The target was a META domain-containing protein from Spirosoma: MNRLTVMRQFLLSTVVGLALMGCTQNQVDPADQAPSATIQAMRASFGSLEGNWLLSNYKHSPLPASQQNRATLVLTKQADDALQLGGRSFINHYGGSFSLDETKGLLVSTDPLISTKMGGSTEDMQAETTYYNLLTKVTYFELPSDGQLELYTGPKEDRDTEVLYFTKK

The starting design was a 75-residue minibinder: MLKGKKLMIVIEYEDDPDEFKLFFIEREELPEYREKLLEAFKEAGGPAFIVGLDDGDDEVRADNFEEFKEKLKEI

Structure prediction before any mutation:
Amino acid sequence: MNRLTVMRQFLLSTVVGLALMGCTQNQVDPADQAPSATIQAMRASFGSLEGNWLLSNYKHSPLPASQQNRATLVLTKQADDALQLGGRSFINHYGGSFSLDETKGLLVSTDPLISTKMGGSTEDMQAETTYYNLLTKVTYFELPSDGQLELYTGPKEDRDTEVLYFTKK
Amino acid sequence: MLKGKKLMIVIEYEDDPDEFKLFFIEREELPEYREKLLEAFKEAGGPAFIVGLDDGDDEVRADNFEEFKEKLKEI
Repeated sequence: MNRLTVMRQFLLSTVVGLALMGCTQNQVDPADQAPSATIQAMRASFGSLEGNWLLSNYKHSPLPASQQNRATLVLTKQADDALQLGGRSFINHYGGSFSLDETKGLLVSTDPLISTKMGGSTEDMQAETTYYNLLTKVTYFELPSDGQLELYTGPKEDRDTEVLYFTKK
Repeated sequence: MLKGKKLMIVIEYEDDPDEFKLFFIEREELPEYREKLLEAFKEAGGPAFIVGLDDGDDEVRADNFEEFKEKLKEI
């Protein structure tokens, strides 16, 4: 009794959810606009921003070695769409908040950031000013791997967009 | 006298310049956090900063425990 010759296996293809979330046009009401896929991805990972982060570098304006891993960014959950932010920059302690807006993305909602008023070297004061200016322009984030954070100051597809690189402390 | 409704409180470690404790506290909740803040200062050593997040000029510094204790009463 030999039943060895017919090997017929159907590999069941996994049904990929093909619901295209097309923008439904028309509607009488701007409140019916769906968030972009970019904003929805950020919303899904917003809670993973919590923690203590060290500024390692910028994409376009490299930090000298003496300034790498000095500024800290501390993010603490405030609400489902808001984080308290704080830390120590190059000289001063600072505070504010991030909010996640349905159409505008990630926003620093405290403008300007609140900072202690200690003085430092010209180099450190310049680094601190640059950090605050860039941080307040952030609109988008990515978590490319465990312990790595990227904050974007404009559209990702714009090659001139500055990016703040952080590593988890 | 601080006017801010939202406070950032930072307590530096006397023996570790790279470390600090950070608290975000609503002014109206401050009485319930007083003992925790005092214990945090004892552990870290200070100095401490109390900053109004809703007013950039709203900052108080305390260089030691007794000064911190008094500043917490005044706000």

The site lay across the target's strands, around G86, G87, R88 and H93 to G95, and along its loop from I114 to M118. The binder covered the strands with M8, V10, F20, L22 and F24, while its F49 and L53 reached across to the loop. Its E12 and E19 formed salt bridges with the target's R88 and K169. All structures and outcomes described here were computed from predicted interfaces, and none was measured.

The first candidate, E59→Q, outperformed the starting design in silico. The binder's glutamate had rested on the target's T116 and hydrogen-bonded to the backbone of K117, whereas glutamine bonded to the backbone of S115. An amide can donate as well as accept hydrogen bonds, which may suit this loop's exposed backbone. This candidate became the parent sequence, the basis for further substitutions.

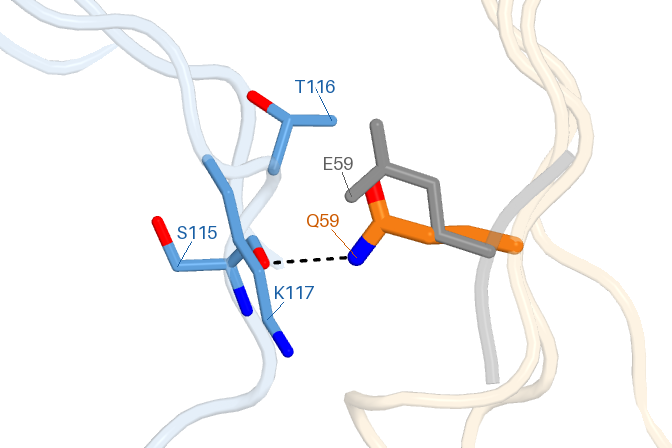
E59→Q beside the target's S115, T116 and K117, with the old side chain gray, the new one orange and target residues blue. Each close-up shows one of several predicted models, with close polar atoms joined by dashes; the text counts only contacts that most of the models share.

V10→H + F20→L + L22→H + L53→I brought a large predicted loss. In the parent sequence, V10 and F20 had covered the target's H93, L22 had met V74 and G86, and L53 had met G95 and I114. The candidate had no reliable pose. Polar histidines may have been ill suited to this nonpolar face, but no substitution could be blamed individually.

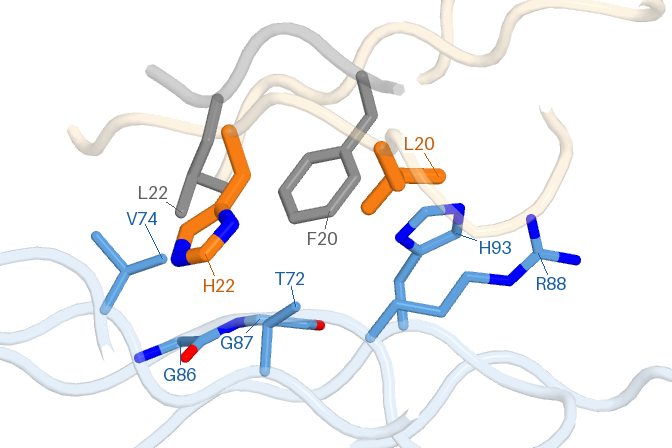
L22→H and F20→L, overlaid on the earlier pose, with the target's V74, G86, G87, R88 and H93.

With F24→L + F49→Y + G56→P, the modelled interface deteriorated sharply. Leucine kept the target's Q84 and added G95 and G96, but tyrosine lost the contact F49 had made with M118. The binder shifted, bringing its M8 and V51 onto the target's I114 while separating its L22 from V74 and its D57 from K117. The new packing apparently did not make up for the old.

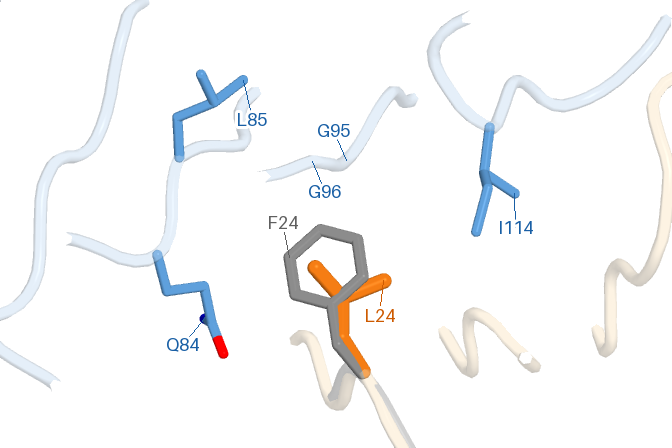
F24→L near the target's Q84, G95 and G96, with the old binder overlaid on the new pose.

F49→L + G56→M + D57→W scored far below the parent sequence. The binder's F49 had spanned the target's H93, T116 and M118, and the smaller leucine reached only T116. Tryptophan lay against the target's K117 but could not replace aspartate's salt bridge, and methionine only grazed the loop. Either the lost packing or the lost charge pair could have mattered.

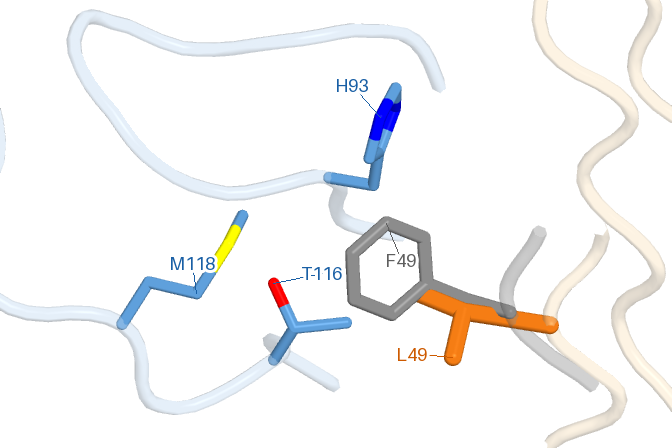
F49→L with the target's H93, T116 and M118.

E14→P was predicted to destabilize the complex severely. Neither residue made steady contact with the target, so the contacts offered no explanation. Proline restricts the backbone and might have disturbed the binder's loop in this sequence.

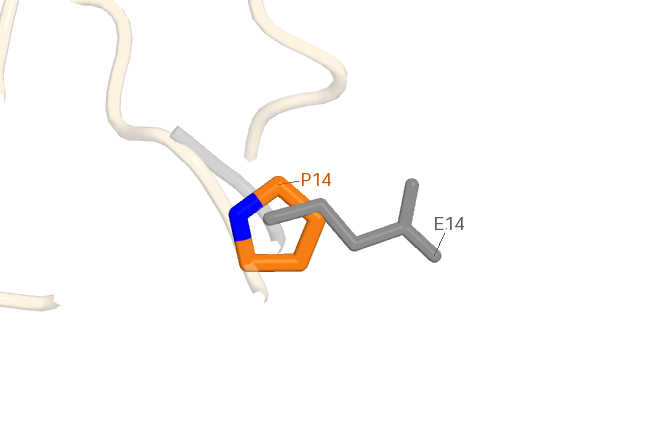
E14→P, with the old binder overlaid on the new pose and no target residue close enough to draw.

F24→S + F49→L + G56→Q underperformed by a wide margin in silico. It removed the rings that had lain on the target's Q84 and across H93, T116 and M118, and no dependable pose emerged. The loss of so much nonpolar surface was a plausible cause.

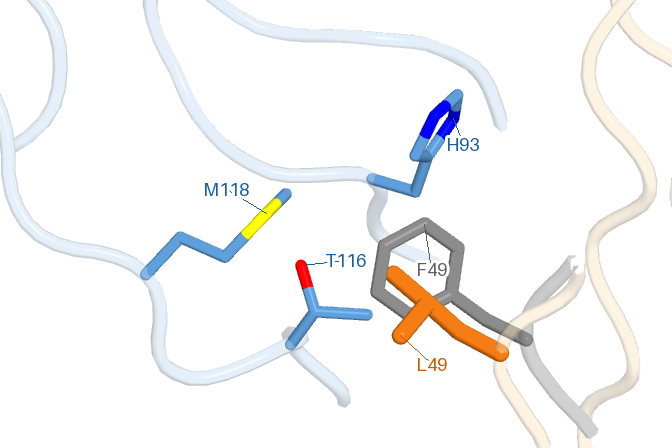
F49→L alongside the target's H93, T116 and M118.

V51→T produced a large predicted loss. Valine had only brushed the target's I114 and T116, and threonine touched the loop just as lightly. Yet the pose moved: the binder's L53 left the target's G95, and its Q59 exchanged the hydrogen bond to S115 for packing on T116. Because threonine nearly matches valine in shape, its hydroxyl was the likely problem, either beside the nonpolar I114 or within the binder itself.

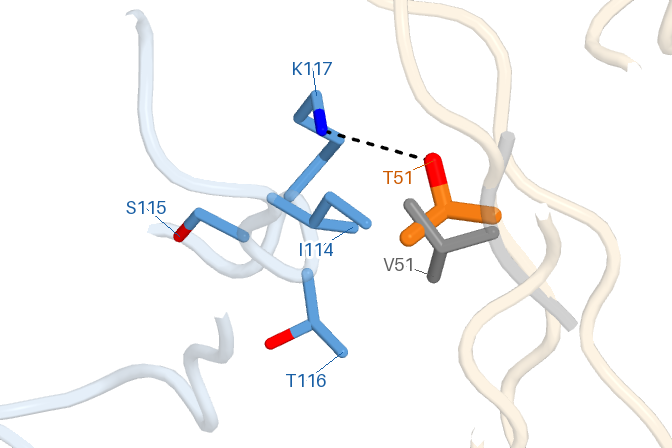
V51→T near the target's I114 to K117, with the old binder overlaid on the new pose.

The candidate K6→A + F49→W + D55→L + Q59→K scored well below the parent sequence. Tryptophan retained all of F49's partners, but the pose shifted and light contacts with the target's Q78 and I114 disappeared. Lysine gave up glutamine's bond to the target's S115 and sat near K117, where like charges may have repelled. The effect of the larger ring could not be separated from these changes.

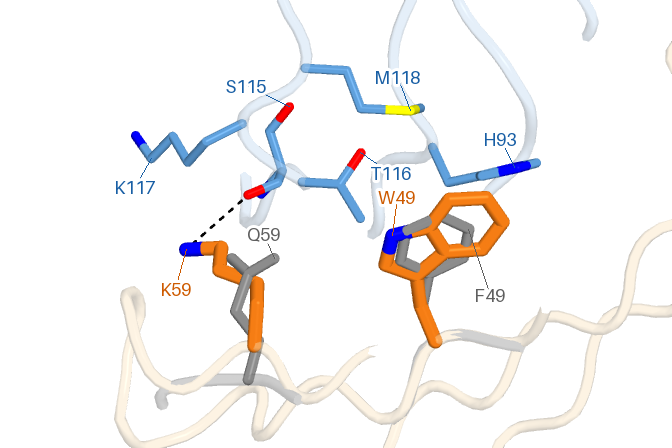
F49→W and Q59→K with the target's H93 and S115 to M118, the old binder overlaid on the new pose.

The modelled interface deteriorated greatly with M8→K + L22→I + F24→Y + R61→F. No trustworthy pose remained for comparing contacts. The binder's M8 had lain over the target's H93, Y94 and G95, so burying a charge there may have been costly, although the neighbouring contacts with G86 and Q84 were also put at risk.

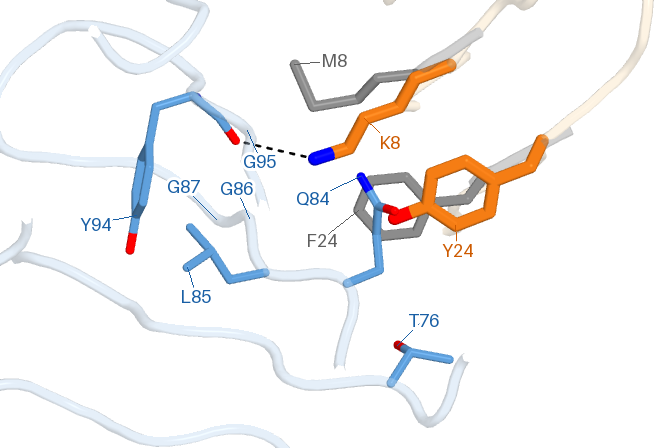
M8→K and F24→Y with the target's Q84 to G87, Y94 and G95.

D18→A + Y33→F + L53→M gave a predicted gain. Methionine kept leucine's contacts with the target's G95 and I114, alanine came just within reach of K169, and position 33 stayed clear of the target. Elsewhere, the binder's K6 gained a hydrogen bond to the target's Q84, and its V51 settled against I114. Flexible methionine may have allowed a closer fit, though the credit belonged to the set, which was carried forward as the parent sequence.

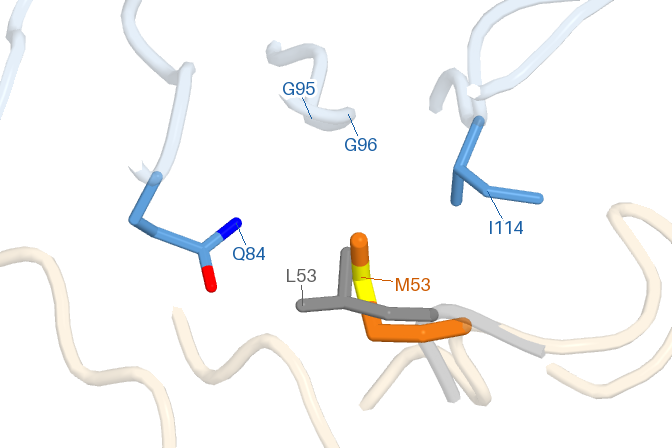
L53→M with the target's Q84, G95, G96 and I114.

G4→S scored about level with the parent sequence. This binder loop position had no steady target contact with either residue, and the substitution was not adopted.

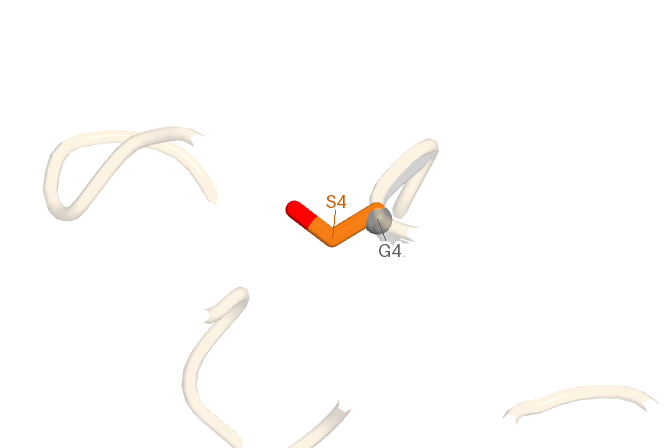
G4→S, with the old binder overlaid on the new pose and no target residue near enough to show.

F24→L + A40→E + M53→A underperformed in silico. Leucine again extended to the target's G96, while alanine held I114 but lost G95, and position 40 remained away from the interface. The pose shifted and the binder's M8 gained contacts, but its K6 lost the bond to the target's Q84, its P17 the backbone bond to R88, and its L22 the packing on V74. Smaller side chains may have let the binder slide out of register.

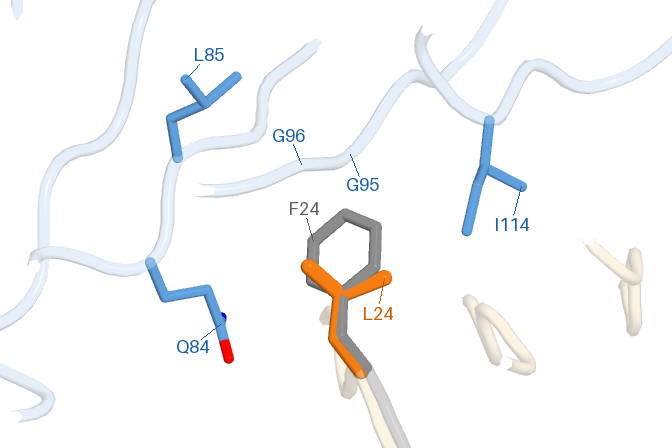
F24→L beside the target's Q84, G95, G96 and I114, with the old binder overlaid on the new pose.

P17→R + F20→H + F49→L + M53→V was predicted to destabilize the complex greatly. Its placement on the target was uncertain. The binder's P17 and F20 had both met the target's R88, so a positive charge and a more polar ring may have been unwelcome there. The side chains that had covered the target's M118 and G95 were also shortened.

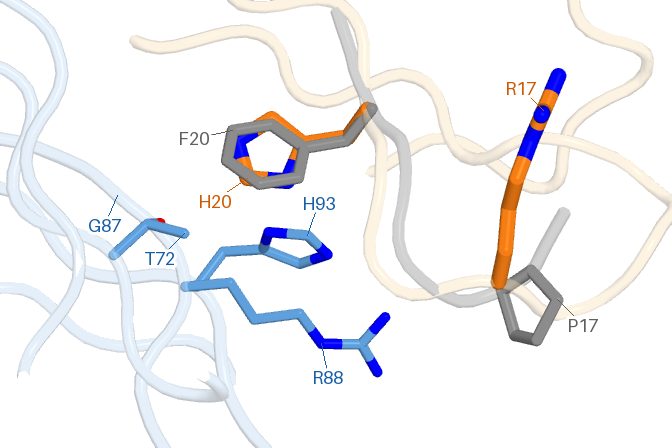
F20→H and P17→R, overlaid on the earlier pose, with the target's T72, G87, R88 and H93.

D57→E left the modelled interface essentially unchanged. Both acids formed a salt bridge with the target's K117, suggesting that the flexible lysine accommodated either length. The parent sequence kept aspartate.

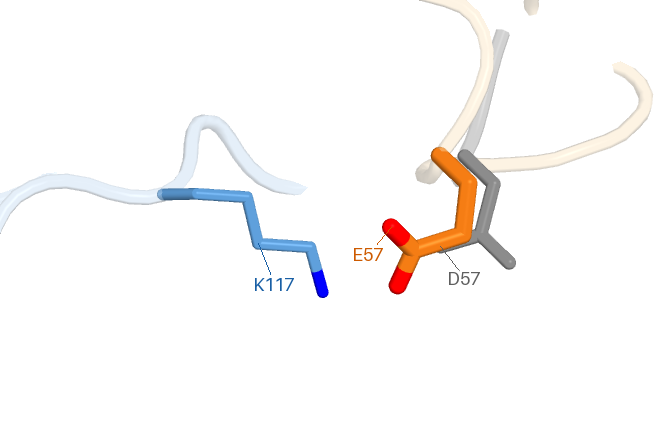
D57→E with the target's K117.

K36→E made no appreciable difference in silico. Lysine on the binder's helix had lacked a steady partner, whereas glutamate formed a salt bridge with the target's R8. The binder's Y13, D15 and E19 also engaged the target's R3. Such exposed contacts may have been worth little, and the parent sequence was retained.

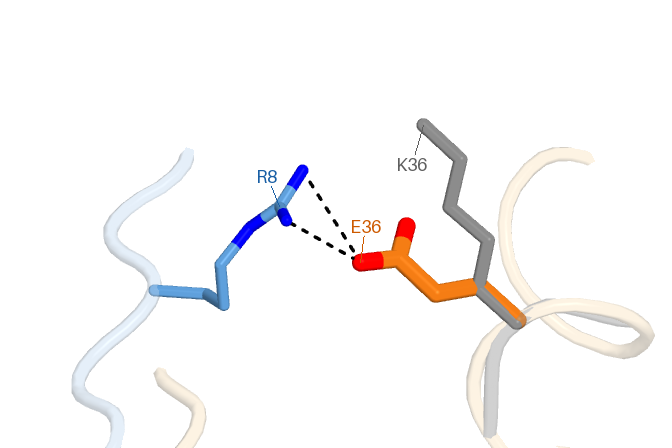
K36→E with the target's R8, the old binder overlaid on the new pose.

G4→S + E14→P + E32→K + K36→E scored above the parent sequence and replaced it. The pose shifted, but none of these positions touched the target steadily before or after, so their contacts did not explain the gain. On their own, G4→S and K36→E had been neutral, and E14→P had caused a large predicted loss in an earlier parent sequence. E32→K was never tried alone. The effect of the proline therefore seemed to depend on the surrounding sequence.

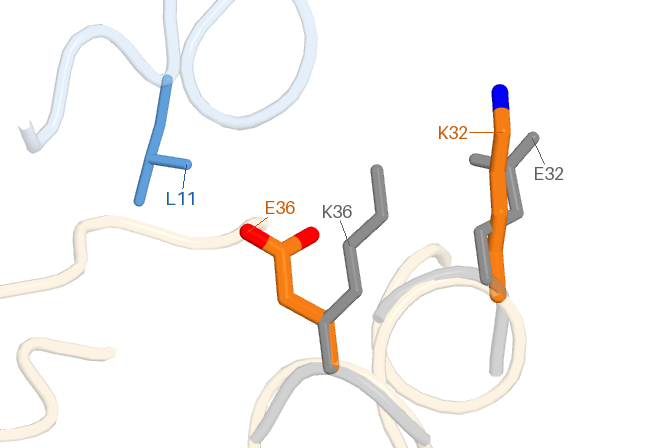
K36→E and E32→K with the target's L11, the old binder overlaid on the new pose.

That candidate was the best overall, with a confidently predicted interface that scored far above the starting design: MLKSKKLMIVIEYPDDPAEFKLFFIEREELPKFREELLEAFKEAGGPAFIVGMDDGDDQVRADNFEEFKEKLKEI

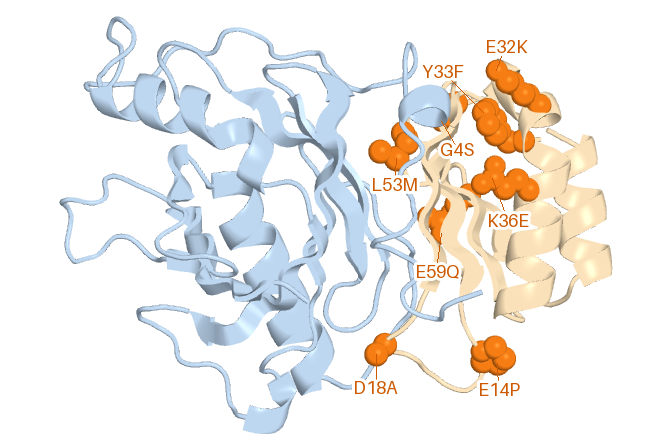
The final complex, with the target pale blue, the binder pale orange and side chains that differ from the start as orange spheres.

Against this target, the predictions favored a nonpolar binder face over the glycine-rich strands, where missing side chains leave room for close packing. The binder's M8, V10, F20 and F49 gathered around the target's H93, with F49 also reaching T116 and M118. Its L22 and F24 covered the target's G86, Q84 and G95, while V51 and a long nonpolar residue at position 53 met I114.

Around that face, the favored designs placed acids at binder positions 12, 19 and 57, opposite the target's R88, K169 and K117, with either acid serving at 57. Glutamine was preferred at position 59, bonding to the target's S115 backbone. In the final model, the binder's K6 and the backbone of its P17 also bonded to the target's Q84 and R88, and its Y13, D15 and E19 met R3.

The predictions disfavored threonine at binder position 51. They also disfavored candidates that replaced F20, F24 or F49, shortened position 53, or put polar side chains at 8, 10 or 22, although those substitutions were only ever tried in combination.